The target is a DUF1871 domain-containing protein from Eubacteriales, with the sequence: MDDRYFRIVDRCLLDWDVMQLFPGAPQDEYEAEAYAIAARLPDCRCESDVQQCLYEVFAAAFGELAPERDACKKTAERIWAEIKA

The starting binder is a nanobody, numbered sequentially along its chain: QVQLVESGGGLVQAGGSLRLSCTASGYGLGFAIFAWYRQAPGKERELVAAIAQRGKTKYADSVKGRFTISRDNTKNTVSLQMDSLKPEDTAVYYCNALIRARRSGTRESFWGQGTQVTVSS

In silico complex, binder last:
Amino acid sequence: MDDRYFRIVDRCLLDWDVMQLFPGAPQDEYEAEAYAIAARLPDCRCESDVQQCLYEVFAAAFGELAPERDACKKTAERIWAEIKA
Amino acid sequence: QVQLVESGGGLVQAGGSLRLSCTASGYGLGFAIFAWYRQAPGKERELVAAIAQRGKTKYADSVKGRFTISRDNTKNTVSLQMDSLKPEDTAVYYCNALIRARRSGTRESFWGQGTQVTVSS
Repeated sequence: MDDRYFRIVDRCLLDWDVMQLFPGAPQDEYEAEAYAIAARLPDCRCESDVQQCLYEVFAAAFGELAPERDACKKTAERIWAEIKA
Repeated sequence: QVQLVESGGGLVQAGGSLRLSCTASGYGLGFAIFAWYRQAPGKERELVAAIAQRGKTKYADSVKGRFTISRDNTKNTVSLQMDSLKPEDTAVYYCNALIRARRSGTRESFWGQGTQVTVSS
């Protein structure tokens, strides 16, 4: 597991807070999702791959409450840009 | 432990209204996602509406514009206002809370026992 990838993803998920769990939730609320996404990042070749990864990880965690794929686009772009920086 | 208690179900004529209420108790409710699901006889349980702590909502297409979900975080109460009811809305309605388990980090659902809504034509 790349620690840098995890830290980037975790920060991006906390900033996004797509499920609107803050401020009530603890700071490690999305930690499991961040680990899952970070583990898949080495296989991502573009922003669209990151977007699909976000979509799939949140669908697994939140089911029918999860965001649609299009809602993941901006956060995927941010994650990709920070990985390439 | 999370406990959910629904109320407000009953028999209503088509075109009428009902308000369901769900009172929650337990740990983690401040960051739970609350939802209403329903299950008609012979059908799979389906999402009706969901609401996050900050008030973001999601509705099934079949109920948009007719149903309104709301929550009162001070009373830990989640409500479903159902207007313009149709016979196809007949189902058992379940309150649901989705909360992350602290030890495992996995998301867990807690369910109420359900309340019957019957809409006669």

All structures and outcomes described here are computed predictions, and none has been measured in an experiment.

The first mutant has arginine in place of Ala52 in CDR2 and valine in place of Leu98 in CDR3. Relative to the starting design, which serves as the template, the pair is expected to hurt. Ala52 lightly brushes target Met19 and Gln20, while Leu98 rests against target Phe62. The mutant cannot be placed reliably on the target. Arginine may crowd a small space, or valine may be too short, but the two effects cannot be separated.

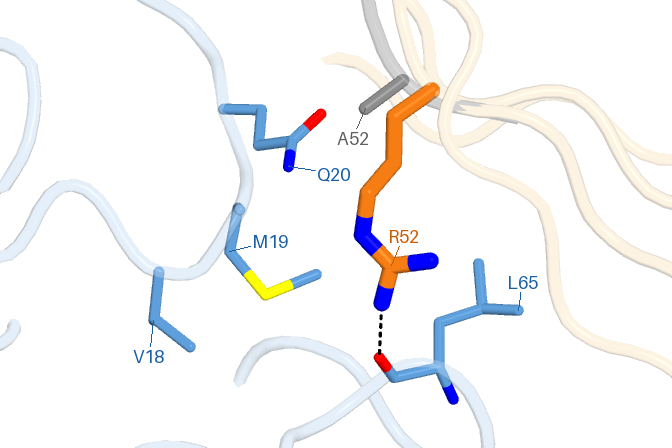
Arginine (orange) in place of Ala52 (gray), with target Val18, Met19, Gln20 and Leu65 in blue. The close-ups each come from a single predicted structure, whose polar contacts are dashed; the discussion ignores those that don't recur across predictions.

Arginine in place of Ala52 is next combined with glutamate in place of Gly105 in CDR3, and this is also expected to hurt. Gly105 only grazes target Ala32, and again no dependable complex emerges. The shared arginine is a reasonable suspect, although it is never tested alone. The template is unchanged.

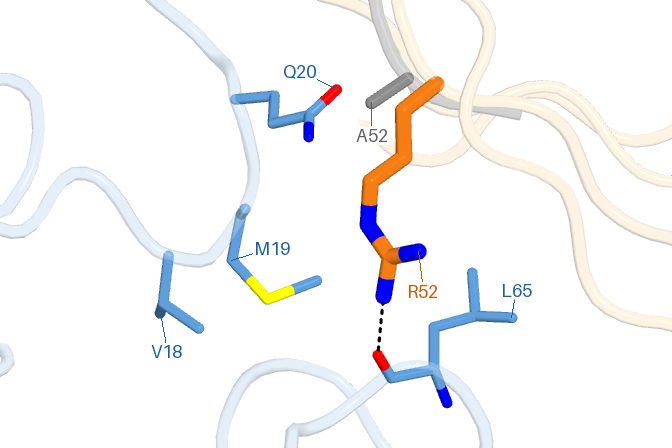
Arginine in place of Ala52, beside target Val18, Met19, Gln20 and Leu65.

Leucine in place of Gly105 is expected to make little difference. The new side chain lies against target Ala32, which glycine hardly reaches. An added hydrophobic contact need not improve a design, and the template keeps its glycine.

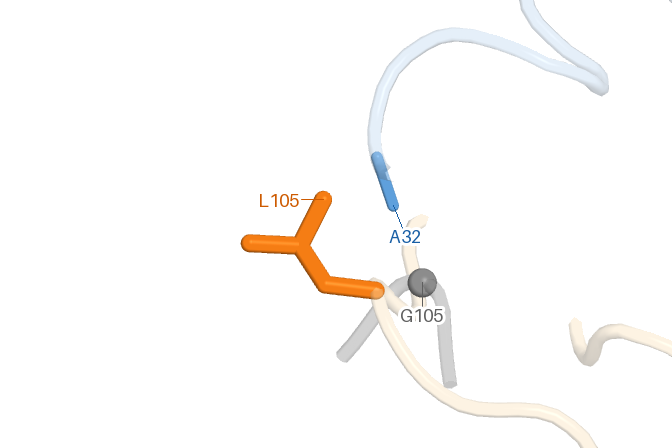
Leucine in place of Gly105, with target Ala32.

In CDR1, tryptophan in place of Phe31 is expected to help. Phenylalanine lies along Gly24, Ala25 and Pro26 in a target loop. The larger indole ring keeps those contacts, reaches target Leu21, and forms a hydrogen bond to target Glu29 that a phenyl ring cannot offer. These additions plausibly explain the gain, and this mutant becomes the template.

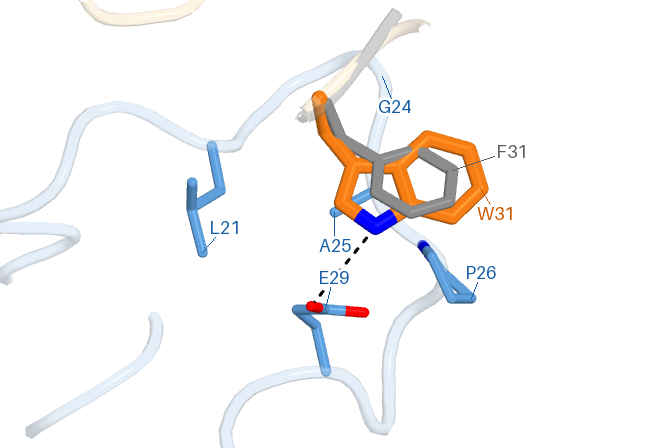
Tryptophan in place of Phe31, with target Leu21, Gly24, Ala25, Pro26 and Glu29.

A mutant with lysine in place of both Arg100 and Arg107, in CDR3, is expected to hurt. Arg100 hydrogen-bonds to the backbone of target Asp28 and Glu29 and forms a salt bridge with Asp28. Of these bonds, lysine keeps only the one to the Asp28 backbone. Arg107 bonds to the backbone of target Glu29, forms salt bridges with Glu29 and Glu33, and leans against Ala61 and Phe62. Lysine here loses the bonds to Glu29.

Since charge is preserved, the likely missing feature is arginine's broad guanidinium group, which can engage several acceptors at once. Both arginines stay.

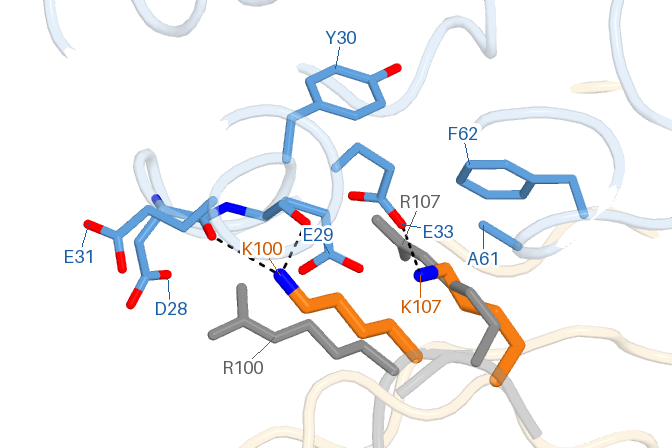
Lysine in place of Arg100 and Arg107, with target residues including Asp28, Glu29, Glu33, Ala61 and Phe62.

Tyrosine in place of Arg107 is expected to hurt badly. No trustworthy model of the complex results, so the explanation rests on the old contacts. An aromatic ring might suit target Ala61 and Phe62, but it cannot replace the salt bridges to Glu29 and Glu33. The mutation is dropped.

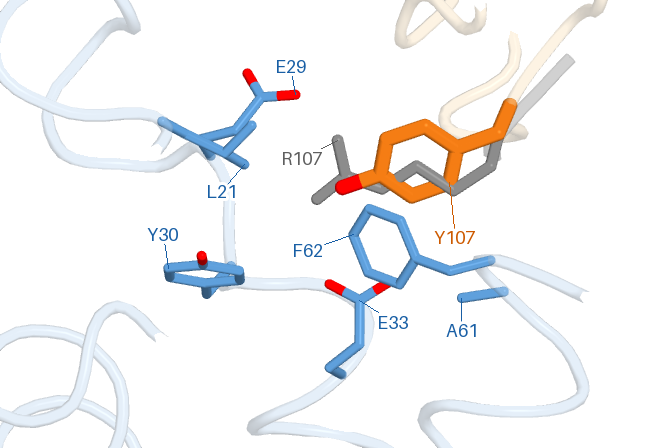
Tyrosine in place of Arg107, near target Glu29, Glu33, Ala61 and Phe62.

Putting histidine in place of Arg107 is likewise expected to hurt, and the template stands. The binder's position on the target becomes uncertain. Histidine is shorter than arginine and mostly uncharged at neutral pH, so it is probably a poor partner for the target's glutamates.

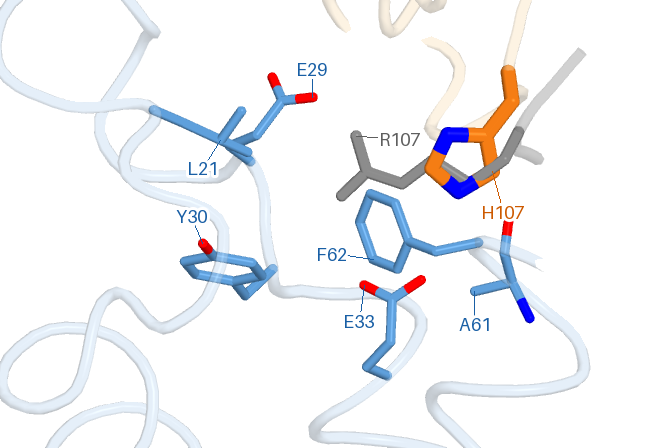
Histidine in place of Arg107, near target Glu29, Glu33, Ala61 and Phe62.

Glutamate in place of Arg107 is expected to hurt as well. This mutant also lacks a reliable bound arrangement, but a negative charge beside target Glu29 and Glu33 would presumably be repelled. Arginine is retained.

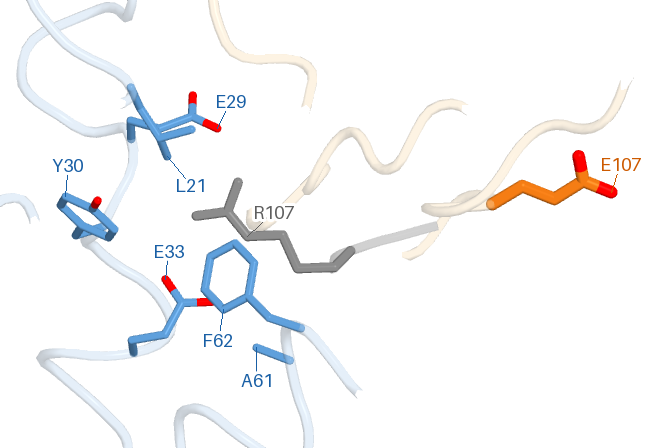
Glutamate in place of Arg107, laid onto the template's pose, with target Glu29, Glu33, Ala61 and Phe62.

The next mutation, asparagine in place of Arg54 in CDR2, is expected to hurt. In the current template, Arg54 forms a salt bridge with target Asp17, lies against Gln20 and Phe22, and hydrogen-bonds to the Phe22 backbone. A short, neutral asparagine is unlikely to do all this, although its contacts cannot be modelled with confidence. The template keeps Arg54.

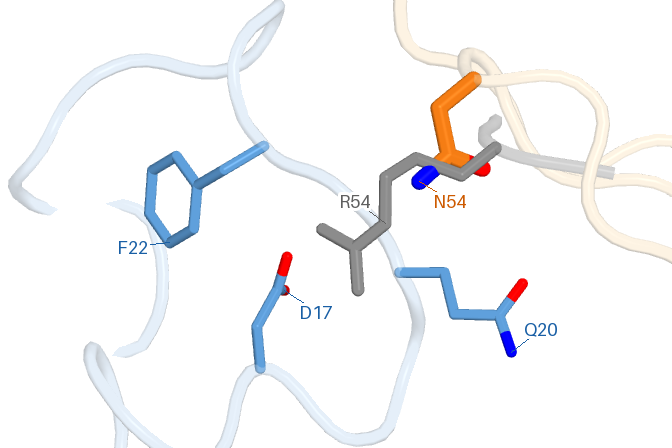
Asparagine in place of Arg54, with target Asp17, Gln20 and Phe22.

Threonine in place of the neighboring Gly55 is expected neither to help nor to hurt appreciably. Either residue makes only glancing contact with target Gln20. Elsewhere, binder Arg100 gains a salt bridge with target Glu31, while binder Gln53 loses a backbone-to-backbone hydrogen bond with target Gln20. These shifts may offset each other, and the mutation is not carried forward.

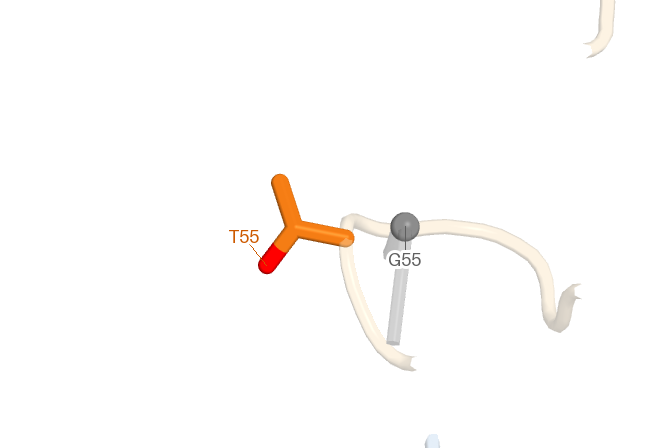
Threonine in place of Gly55, with no target residue close enough to be drawn.

Leucine in place of Ile33 in CDR1, together with leucine in place of Lys56 in CDR2, is expected to help. Both positions keep their partners. Leu33 sits in the hydrophobic patch of target Met19, Leu21, Phe62 and Leu65, and Leu56 lies against target Gln20, bonding to it through the binder's backbone, which requires no charge.

Nearby, binder Gln53 trades its backbone bond with target Gln20 for hydrogen bonds to the backbone of target Leu21 and Gly24. A subtly better fit may be responsible, but neither mutation can be credited alone. Both enter the template.

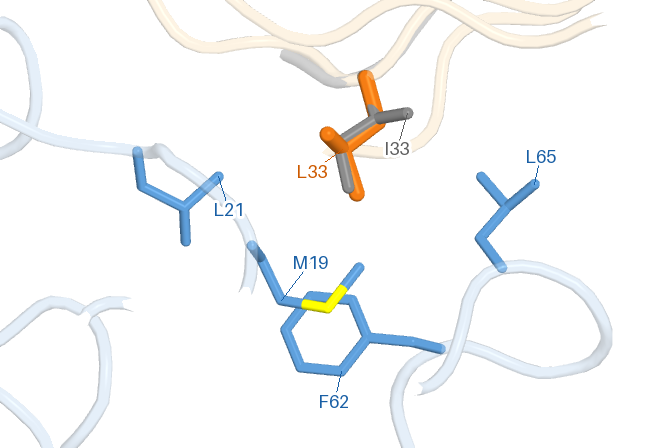
Leucine in place of Ile33, with target Met19, Leu21, Phe62 and Leu65.

Asparagine in place of Gly30, in CDR1, is expected to help. Neither residue has a lasting contact with the target, so the effect is probably indirect, perhaps through a less flexible loop. Binder Gln53 shifts again, meeting target Pro23 and bonding to the backbone of target Gln20 and Pro23 while releasing Gly24. Asn30 joins the template.

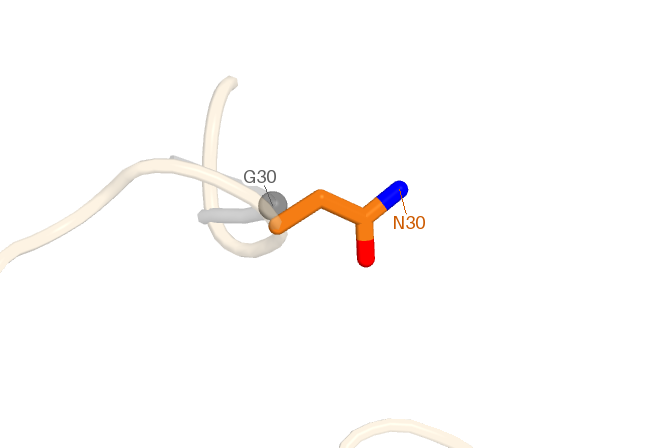
Asparagine in place of Gly30, with no target residue near enough to be drawn.

Also in CDR1, valine in place of Leu29 combined with tyrosine in place of Trp31 is expected to help greatly. Binder position 29 makes no persistent contact before or after. Tyr31 still covers target Gly24, Ala25 and Pro26 but gives up Leu21, and tryptophan's earlier bond to target Glu29 is already absent from the template. Binder Gln53 lets go of target Pro23 and regains the Gly24 backbone.

These contacts do not explain so large a gain, nor show which mutation supplies it. The double mutant becomes the template.

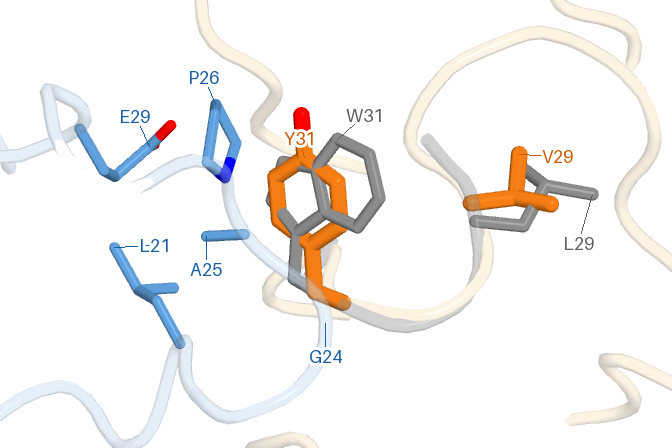
Tyrosine in place of Trp31 and valine in place of Leu29, with target Leu21, Gly24, Ala25, Pro26 and Glu29.

Phenylalanine in place of Leu33 is expected to hurt severely. Although larger, it contacts less of the hydrophobic patch, keeping target Met19 and Leu65 but losing Leu21 and Phe62. Binder Gln53 also loses its side-chain bonds to the target backbone, and new contacts in CDR1 and CDR2 do not compensate. A site that accepts isoleucine and leucine seems too tight for a rigid ring, so Leu33 stays.

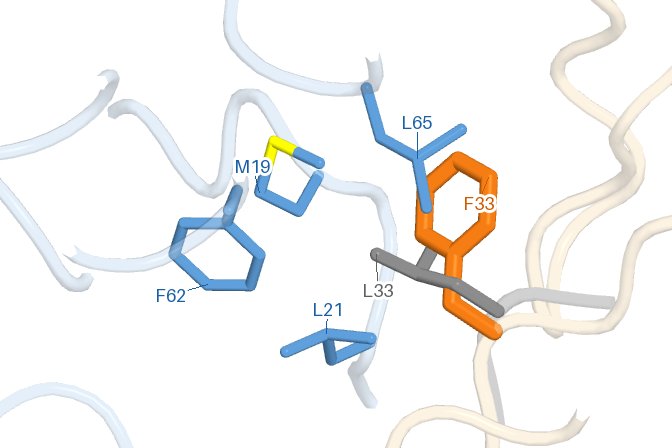
Phenylalanine in place of Leu33, with target Met19, Leu21, Phe62 and Leu65.

In CDR3, tyrosine in place of Arg100 is expected to hurt a great deal. Tyrosine still touches target Glu29, but the salt bridge to target Asp28 and the bonds to the backbone of both residues disappear. Binder Arg102 picks up a salt bridge with Asp28 without rescuing the design, which suggests that the backbone bonds or the exact placement of the charge matter. The template is unchanged.

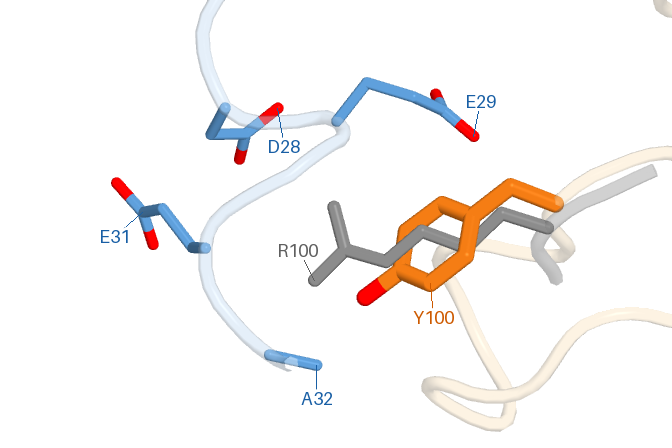
Tyrosine in place of Arg100, with target Asp28, Glu29, Glu31 and Ala32.

Threonine in place of Gly55, now paired with valine in place of Arg107, is expected to hurt substantially. Thr55 preserves the backbone bond that glycine now makes to target Gln20. Val107 stays against target Ala61 and Phe62 but loses the bonds to Glu29 and Glu33, and binder Arg100 loses its hold on target Asp28. New contacts around target Glu64 and Leu65 do not make up the difference.

Because threonine alone is neutral on an earlier template, valine is the likelier cause. Neither mutation is kept.

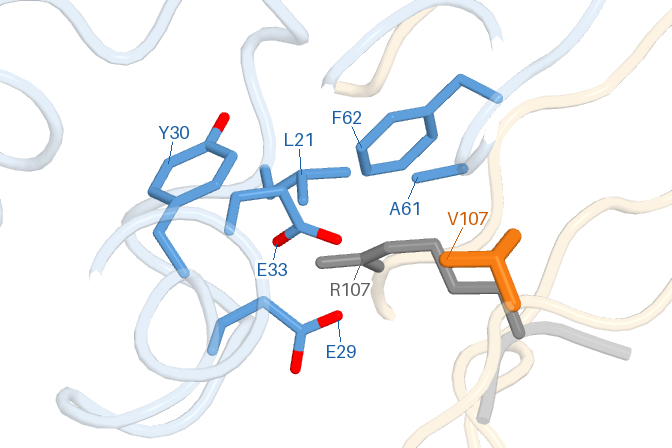
Valine in place of Arg107, near target Glu29, Glu33, Ala61 and Phe62.

The best design overall has valine in place of Leu29, asparagine in place of Gly30, tyrosine in place of Phe31, and leucine in place of both Ile33 and Lys56. Together these mutations are expected to help greatly relative to the start, and the interface is modelled with confidence.

Its sequence is: QVQLVESGGGLVQAGGSLRLSCTASGYGVNYALFAWYRQAPGKERELVAAIAQRGLTKYADSVKGRFTISRDNTKNTVSLQMDSLKPEDTAVYYCNALIRARRSGTRESFWGQGTQVTVSS

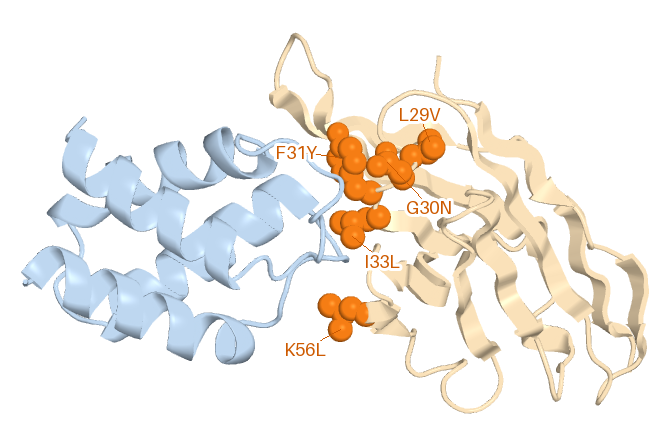
The whole final complex, with the target pale blue, the binder pale orange and the side chains that differ from the start as orange spheres.

Against this target, the predictions favor arginine at binder positions 54, 100 and 107, where it both pairs with acidic side chains and hydrogen-bonds to the target backbone. They favor a medium-sized aliphatic residue at binder position 33, facing target Met19, Leu21, Phe62 and Leu65, with binder Leu47 and Leu98 alongside. Binder position 31 suits an aromatic ring over target Gly24 to Pro26, and the best combination seen is Tyr31 with Val29 and Asn30. In CDR2, Gln53 bonds to the backbone of the same target loop, while the binder's backbone at positions 54 to 56 holds target Gln20.

The predictions argue against replacing those arginines, even with lysine at 100 and 107 together, against phenylalanine at position 33 and, less certainly, against a bulky, charged residue at position 52.